The binder covers a surface of the HIRAN domain-containing protein from Bacteroidales that is built mainly from β-strands and extends onto neighboring loops, including the C-terminal tail. Aromatic and aliphatic side chains lie there among charged and polar ones. The binder is a 65-residue minibinder with three helices.

Target sequence: MGSTGSGNFSDYKNFSKARKGVTGSEDSIDKCALAFSTLVEDVDACDFYIKNGKLPTVGDIVSVEFNVRLIVTAEDGTIIGYLPTEYNYLRNCIAKGFTYFGRVSVVGTTPINTVVVDIIPNDAYV

Starting binder sequence: QKMSERDYRRIVLLLIARALKGLGSETWLSAMRLVSRFLKERGRERDPEEAIEEAIAMIRRFLAQ

Folding the sequences together gives this model.
Amino acid sequence: MGSTGSGNFSDYKNFSKARKGVTGSEDSIDKCALAFSTLVEDVDACDFYIKNGKLPTVGDIVSVEFNVRLIVTAEDGTIIGYLPTEYNYLRNCIAKGFTYFGRVSVVGTTPINTVVVDIIPNDAYV
Amino acid sequence: QKMSERDYRRIVLLLIARALKGLGSETWLSAMRLVSRFLKERGRERDPEEAIEEAIAMIRRFLAQ
């Protein structure tokens, strides 16, 4: 799954744990301070869409949290969707005290439901 | 009684994020990173409204480029 199509354990296999060297252990600290924009995965299957019958609105504030997977949540905590696996490094960042929030930047329904979010870190230090 | 510097910074960033919601992604991210660094360098701010006004002024300068 993920953008590279490899190393995404949530989709395929666990046999690559030792081979996750693609992300590198030291990347978790420096990359923790990066802001990014990303497509949100599985939006049709998550509670926000199921309960509201619609996608979020551009400009809505979102957070990134870890709960089994890296999730994107609305202000009320409702799950909008999941981050692509290329962002799995954020698990370590969050464990170290970083928090992540942002906004919905793109919403589309044609040909498929699409949500893009812009995310910034709130650093653990200062 | 007084919130932590991290909680303060988060609240100010959220307010600015909403004020800037009309910007495209690249511009929004750049502006928010600028504000985040500004708030970290200043440390605790005396008043959230003053911090927001200063951040808005800085963003206007950034966007005028």
């Amino acid at each position: 799954m993920g953008s590279t199509g490899s190393g995404n354990f949530s989709d395929y296999k666990n046999f690559s744990k030792a081979r996750k060297g693609v992300t590198g252990s030291e990347d978790s600290i420096d990359k923790c301070a990066l802001a990014f924009s990303t497509l949100v995965e599985d939006v049709d299957a998550c509670d926000f869409y199921i309960k509201n019958g619609k996608l979020p609105t551009v400009g809505d504030i979102v957070s990134v949290e870890f709960n089994v997977r890296l999730i994107v949540t609305a202000e009320d905590g409702t799950i909008i969707g999941y981050l692509p696996t290329e962002y799995n490094y954020l698990r370590n960042c969050i464990a170290k005290g970083f928090t992540y929030f942002g906004r919905v930047s793109v919403v589309g329904t044609t040909p498929i439901n699409t949500v893009v979010v812009d995310i910034i870190p709130n650093d653990a230090y200062v | 009684q007084k919130m932590s510097e991290r909680d303060y910074r988060r609240i100010v960033l959220l307010l600015i994020a909403r004020a800037l919601k009309g910007l495209g992604s690249e511009t929004w991210l750049s502006a928010m990173r600028l504000v985040s660094r500004f708030l970290k360098e200043r440390g605790r701010e005396r008043d959230p409204e003053e911090a927001i006004e200063e951040a808005i002024a800085m963003i206007r300068r950034f966007l005028a480029q």

All structures and effects described here are computed, and remain predictions that no measurement has verified. Each step mutates the best design so far, called the reference, and is compared with it. Mutations always refer to the binder.

The predicted effect of the first step, K21I+L29N, is much weaker binding. In the reference, K21 lies in the loop after helix 1 and makes a backbone hydrogen bond to target R103, while L29 in helix 2 packs against target F36 and D118. The variant has no reliable placement on the target. A polar asparagine may be a poor partner for the phenylalanine ring, and a β-branched isoleucine may strain the loop, but the two effects cannot be separated.

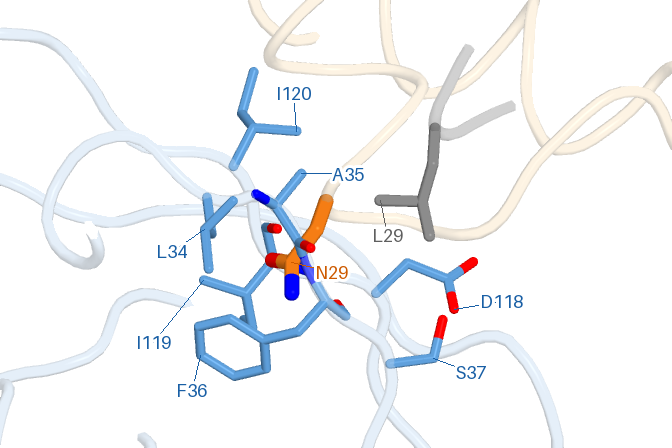
L29N near target F36 and D118, with the variant overlaid on the earlier pose, the old side chain in gray, the new one in orange and target residues in blue. The close-ups each come from a single predicted structure, whose polar contacts are dashed; only those that persist from model to model count as bonds in the text.

For K21F, the predicted consequence is a loss in complex formation. Again the model cannot place the binder with confidence. Phenylalanine could in principle keep the backbone hydrogen bond to target R103, so that contact alone does not explain the result. The flexible, charged lysine may suit this loop better than either hydrophobic replacement.

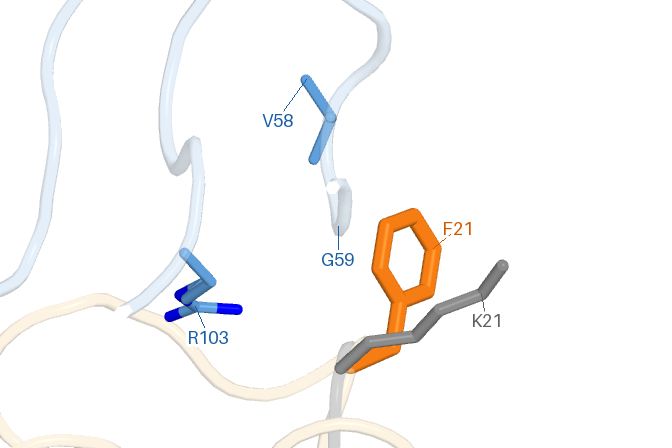
K21F near target V58, G59 and R103, with the variant overlaid on the earlier pose.

With L14V, predicted affinity goes up, and the variant becomes the reference. Position 14 in helix 1 packs against target I61 and F101 both before and after the mutation. Valine keeps the hydrophobic character with a shorter side chain and may fit more comfortably, although the unchanged partners leave the cause open.

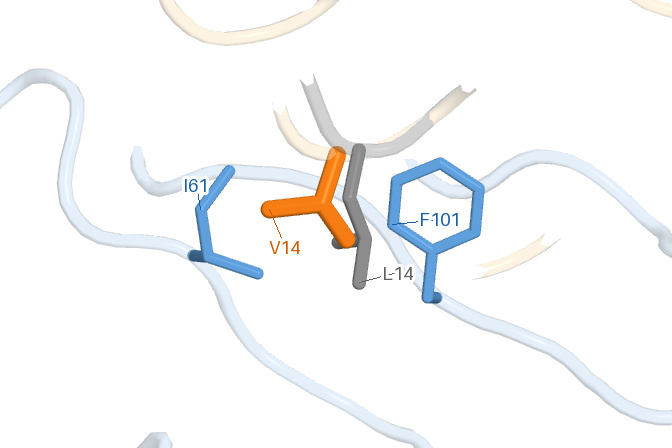
L14V beside target I61 and F101.

The calculations indicate that L13K is about neutral toward complex formation. Lysine, in helix 1, preserves the leucine's packing on target F101 and adds a hydrogen bond to N122. Elsewhere, binder R9 gains a salt bridge to target D123 as binder K40 loses its own, and binder R33 stops packing on target A35. These gains and losses may cancel, and the reference keeps L13.

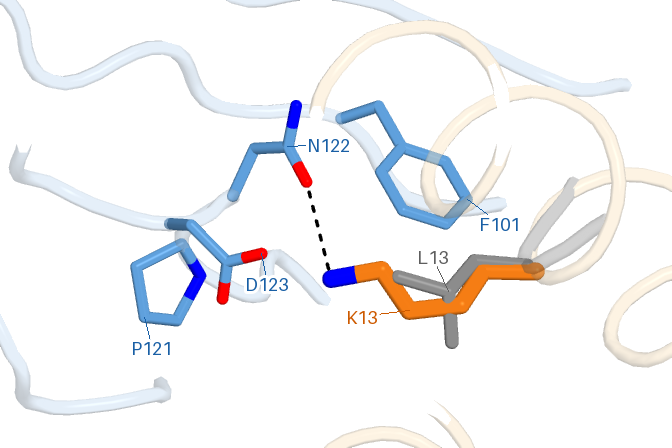
L13K near target F101, N122 and D123, with the old binder overlaid on the new pose.

R9D is expected to strengthen binding, and is carried forward. The arginine in helix 1 only grazes Y125 in the target's tail, whereas aspartate both packs against it and forms a hydrogen bond. Binder R6 also comes to rest on Y125, and binder A17 on target F101. A short hydrogen-bond acceptor plausibly suits the tyrosine and helps seat the helix.

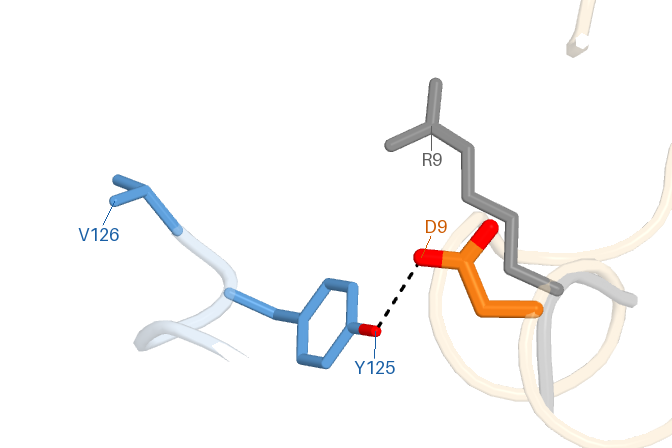
R9D beside target Y125 and V126.

E5R+D9N brings a modelled loss in complex formation and is set aside. In the reference, both helix 1 residues engage target Y125, but neither replacement holds a stable contact. Binder R6 also leaves the tyrosine, and binder K40 packs on it instead. Removing both carboxylates seems to disengage the start of the helix, though the share of each mutation is unknown.

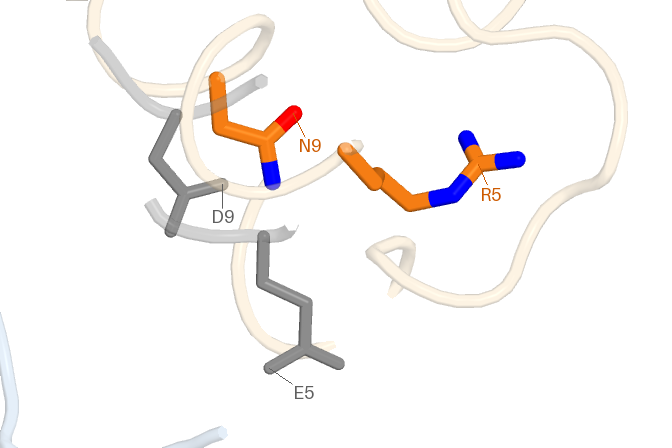
E5R+D9N, with the old binder overlaid on the new pose and no target residue close enough to be drawn.

With R6L+R10F, predicted affinity falls sharply. Before the mutations, R6 packs on target Y125 and R10 hydrogen-bonds to target S63; afterwards, no dependable binding arrangement emerges. Phenylalanine cannot reproduce that hydrogen bond, and the pair replaces two charged side chains on helix 1 with hydrophobic ones. Either mutation, or both, could be responsible.

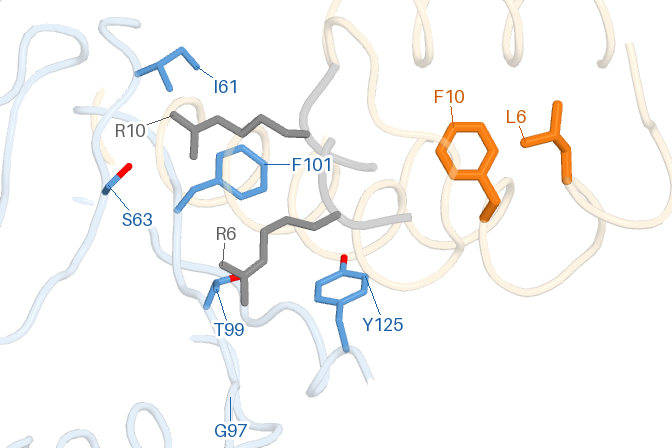
R6L+R10F near target S63, F101 and Y125, with the variant overlaid on the earlier pose.

The calculations indicate that L13K+R33M favors complex formation, and both mutations join L14V and R9D in the reference. K13 again lies on target F101 and adds a hydrogen bond to N122. In helix 2, R33 packs on target A35 and hydrogen-bonds to the backbone of target A33; methionine gives up that bond but packs against A35, I120 and P121, a nonpolar patch that should suit it. Since L13K was neutral only in an earlier design lacking D9, the gain cannot be assigned to methionine alone.

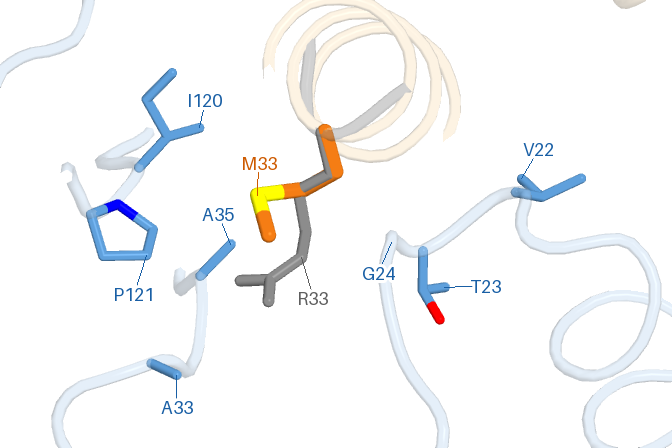
R33M near target A35, I120 and P121, with the old binder overlaid on the new pose.

The expected effect of K13L+I56L is far weaker binding. The restored leucine keeps neither the lysine's hydrogen bond to target N122 nor its packing on F101. Position 56, in helix 3, has no lasting target contact in either form. The binder shifts, losing the contacts of its E5, S25 and L29 with target Y125, S105 and F36, respectively. Earlier references tolerate L13, so altered packing within the binder may contribute.

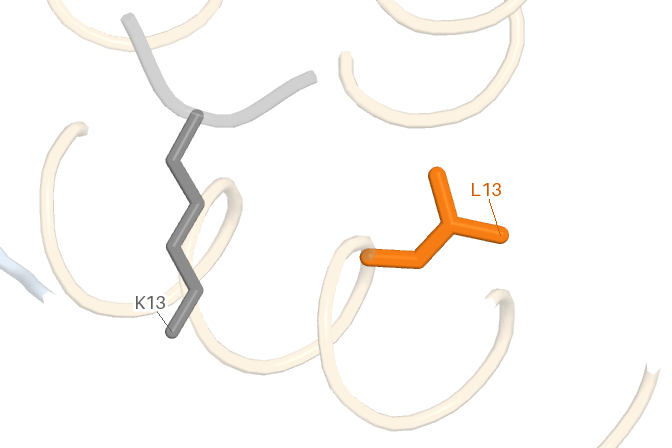
K13L, with the old binder overlaid on the new pose and no target residue within drawing range.

For Q1N+E45G, the computed consequence is a loss in complex formation. Both positions lie in loop regions and make no persistent contact with the target before or after. Glycine could make its loop more flexible, but the contacts offer no explanation.

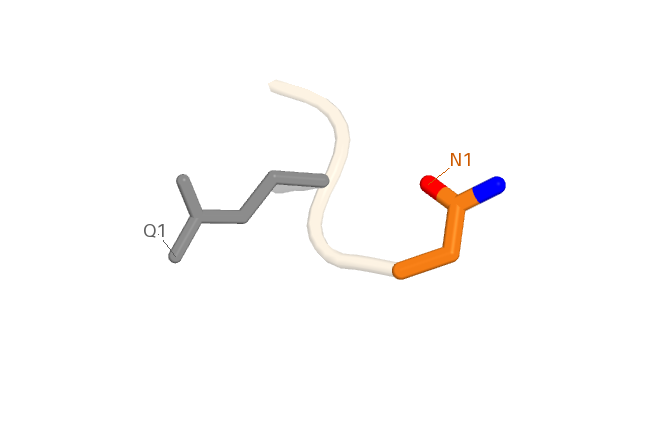
Q1N, with no target residue close enough to be drawn.

With G24P, predicted affinity drops steeply. G24 sits just before helix 2 and only brushes target R103 in the reference; the proline variant finds no convincing pose. Proline restricts the backbone and lacks an amide hydrogen, so it may distort the loop that presents binder K21 and L23 to R103.

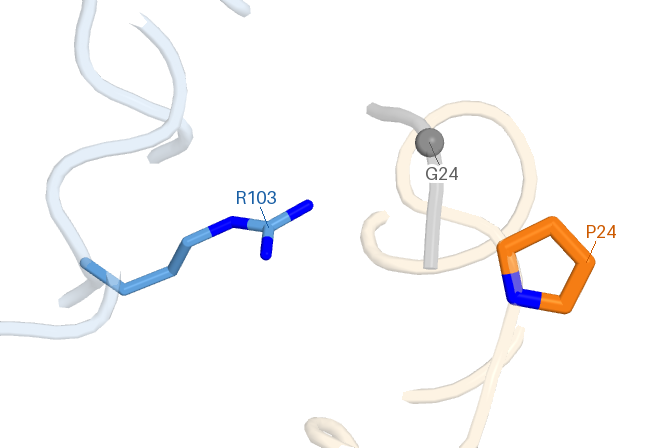
G24P beside target R103, with the variant overlaid on the earlier pose.

The calculations indicate that R6T+L34V disfavors complex formation. R6 packs on target Y125, whereas the shorter threonine only skims V126, and binder E5 loses Y125 too. In helix 2, L34 has no regular target contact, but valine meets target Y12 as the binder moves, and binder F62 meets target F9. These new contacts apparently do not compensate, and this step does not show which mutation drives the shift.

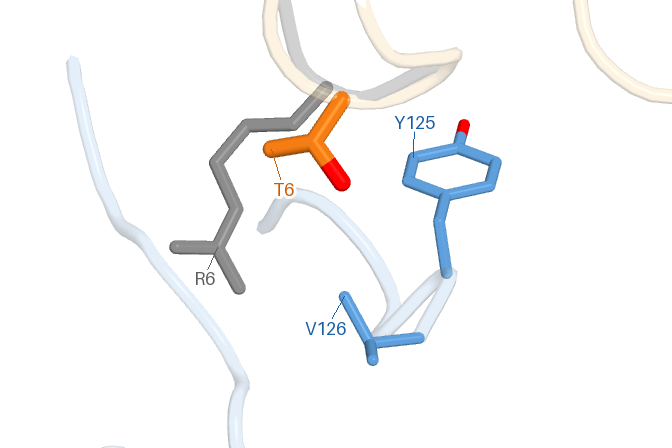
R6T near target Y125 and V126, with the old binder overlaid on the new pose.

W28N is expected to weaken binding greatly. The tryptophan in helix 2 lies across target G102, R103 and D118, and with asparagine the binder cannot be positioned reliably. Because glycine has no side chain, it leaves room for a broad ring against the strand, an area that a small amide probably cannot cover.

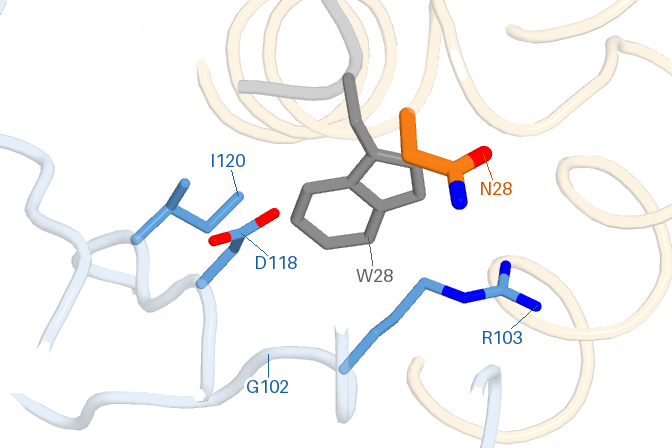
W28N near target G102, R103, D118 and I120.

S4T makes essentially no difference to modelled complex formation, and the reference retains serine. Neither residue, in the loop before helix 1, stays in contact with the target. The result is consistent with a conservative exchange of hydroxyl-bearing side chains outside the interface.

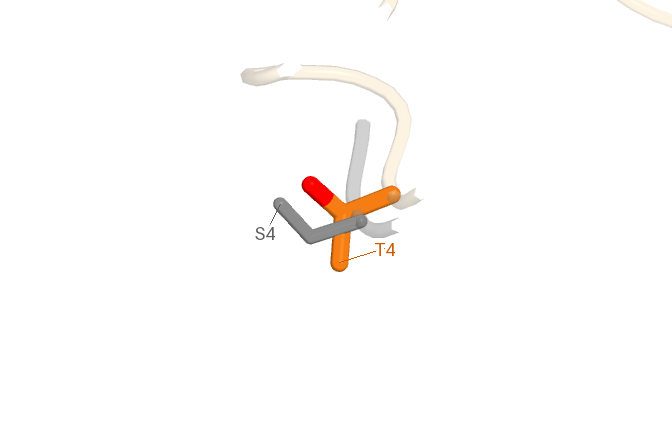
S4T, with no target residue within drawing range.

With L15N, predicted affinity stays about level, and the mutation is not kept. Although position 15 adjoins V14 in helix 1, neither leucine nor asparagine engages the target consistently. Successive helical residues point in different directions, which may explain why a large change in polarity is tolerated here.

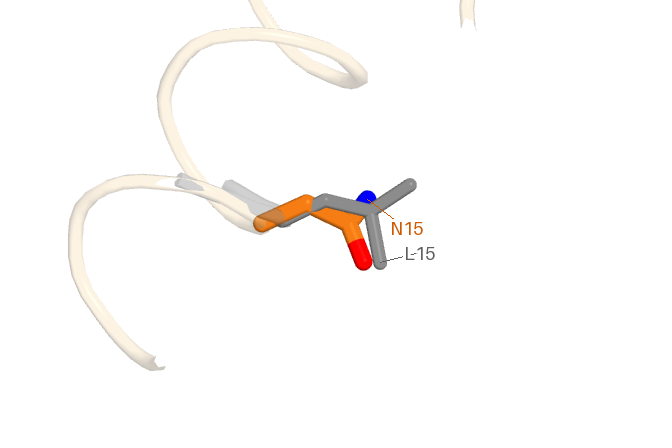
L15N, with no target residue close enough to be drawn.

The calculations indicate that S25A+M32Y strongly disfavors complex formation. In helix 2 of the reference, S25 hydrogen-bonds to target S105 and D118, and M32 packs on target I120. The variant's position on the target is uncertain. Alanine lacks the hydroxyl for those bonds, and a rigid tyrosine may crowd the space that methionine fills, but neither mutation is tested alone.

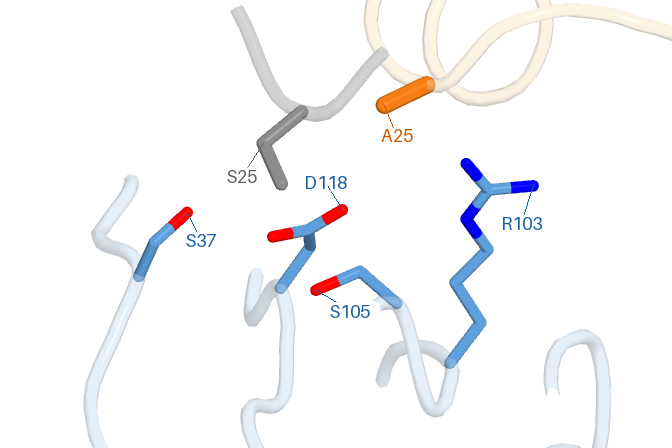
S25A near target R103, S105 and D118.

The predicted effect of S36F is much weaker binding. The serine in helix 2 makes only glancing contact with target I120 and P121, while phenylalanine packs against F101, I120 and N122. However, the binder shifts: its R6 leaves target Y125, its M32 leaves I120, and its K40 loses the salt bridge to D123. The ring appears to gain local contacts by displacing the rest of the interface.

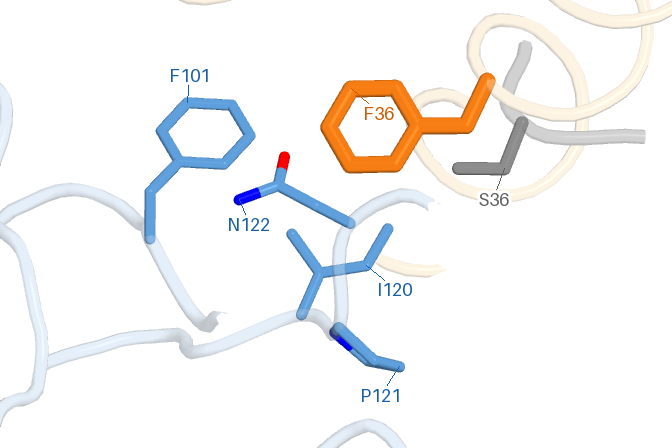
S36F near target F101, I120, P121 and N122.

For L34V alone, the predicted consequence is a loss in complex formation. Where leucine has no sustained target contact, valine packs on target F9, as does binder S30. The pose changes and binder R6 loses target Y125. Valine is less favorable in helices and may disturb helix 2, so it could account for at least part of the loss seen with R6T+L34V.

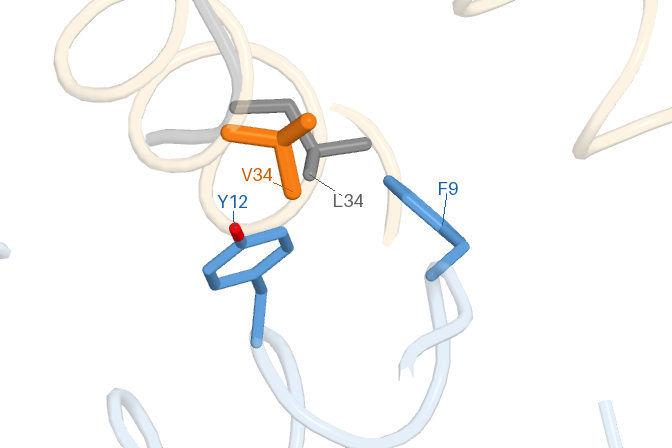
L34V near target F9 and Y12, with the old binder overlaid on the new pose.

The best design overall is the reference established at the eighth step, carrying R9D+L13K+L14V+R33M. It is predicted to bind far better than the starting design, and its interface is modelled with confidence.

Final binder sequence: QKMSERDYDRIVKVLIARALKGLGSETWLSAMMLVSRFLKERGRERDPEEAIEEAIAMIRRFLAQ

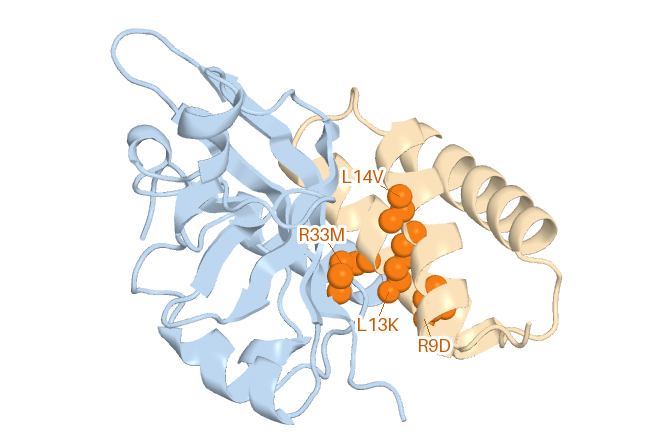
The whole final complex, with the target in pale blue, the binder in pale orange and side chains that differ from the start as orange spheres.

For this target, the predictions favor a binder that covers the strands with two helices and also holds the tail. On helix 1, they favor a short acidic residue at position 9, supported by E5 and R6, against target Y125. Target F101 is best met by a compact hydrophobic residue at 14 and, in the final context, a lysine at 13 that also reaches N122. Binder R18, untested here, packs on target I61 and pairs with E75. The following loop binds target R103 through its backbone and fares best with K21 and G24.

On helix 2, the favored design has a hydroxyl at 25 for target S105 and D118, a broad aromatic ring at 28 over G102 and R103, and leucine at 29 against F36. Flexible nonpolar side chains at 32 and 33 cover target I120, with the latter also reaching A35 and P121, and binder K40 pairs with target D123. The evidence for positions 5, 6, 25, 29, 32 and 33 comes from contacts and paired mutations only.

The predictions argue against phenylalanine at binder position 21, proline at 24, a small polar residue at 28, valine at 34 and a bulky ring at 36, and against removing the charged side chains at the start of helix 1. Positions 4 and 15 tolerate the mutations tried, and new contacts bring no predicted benefit when they come with a shift of the whole binder.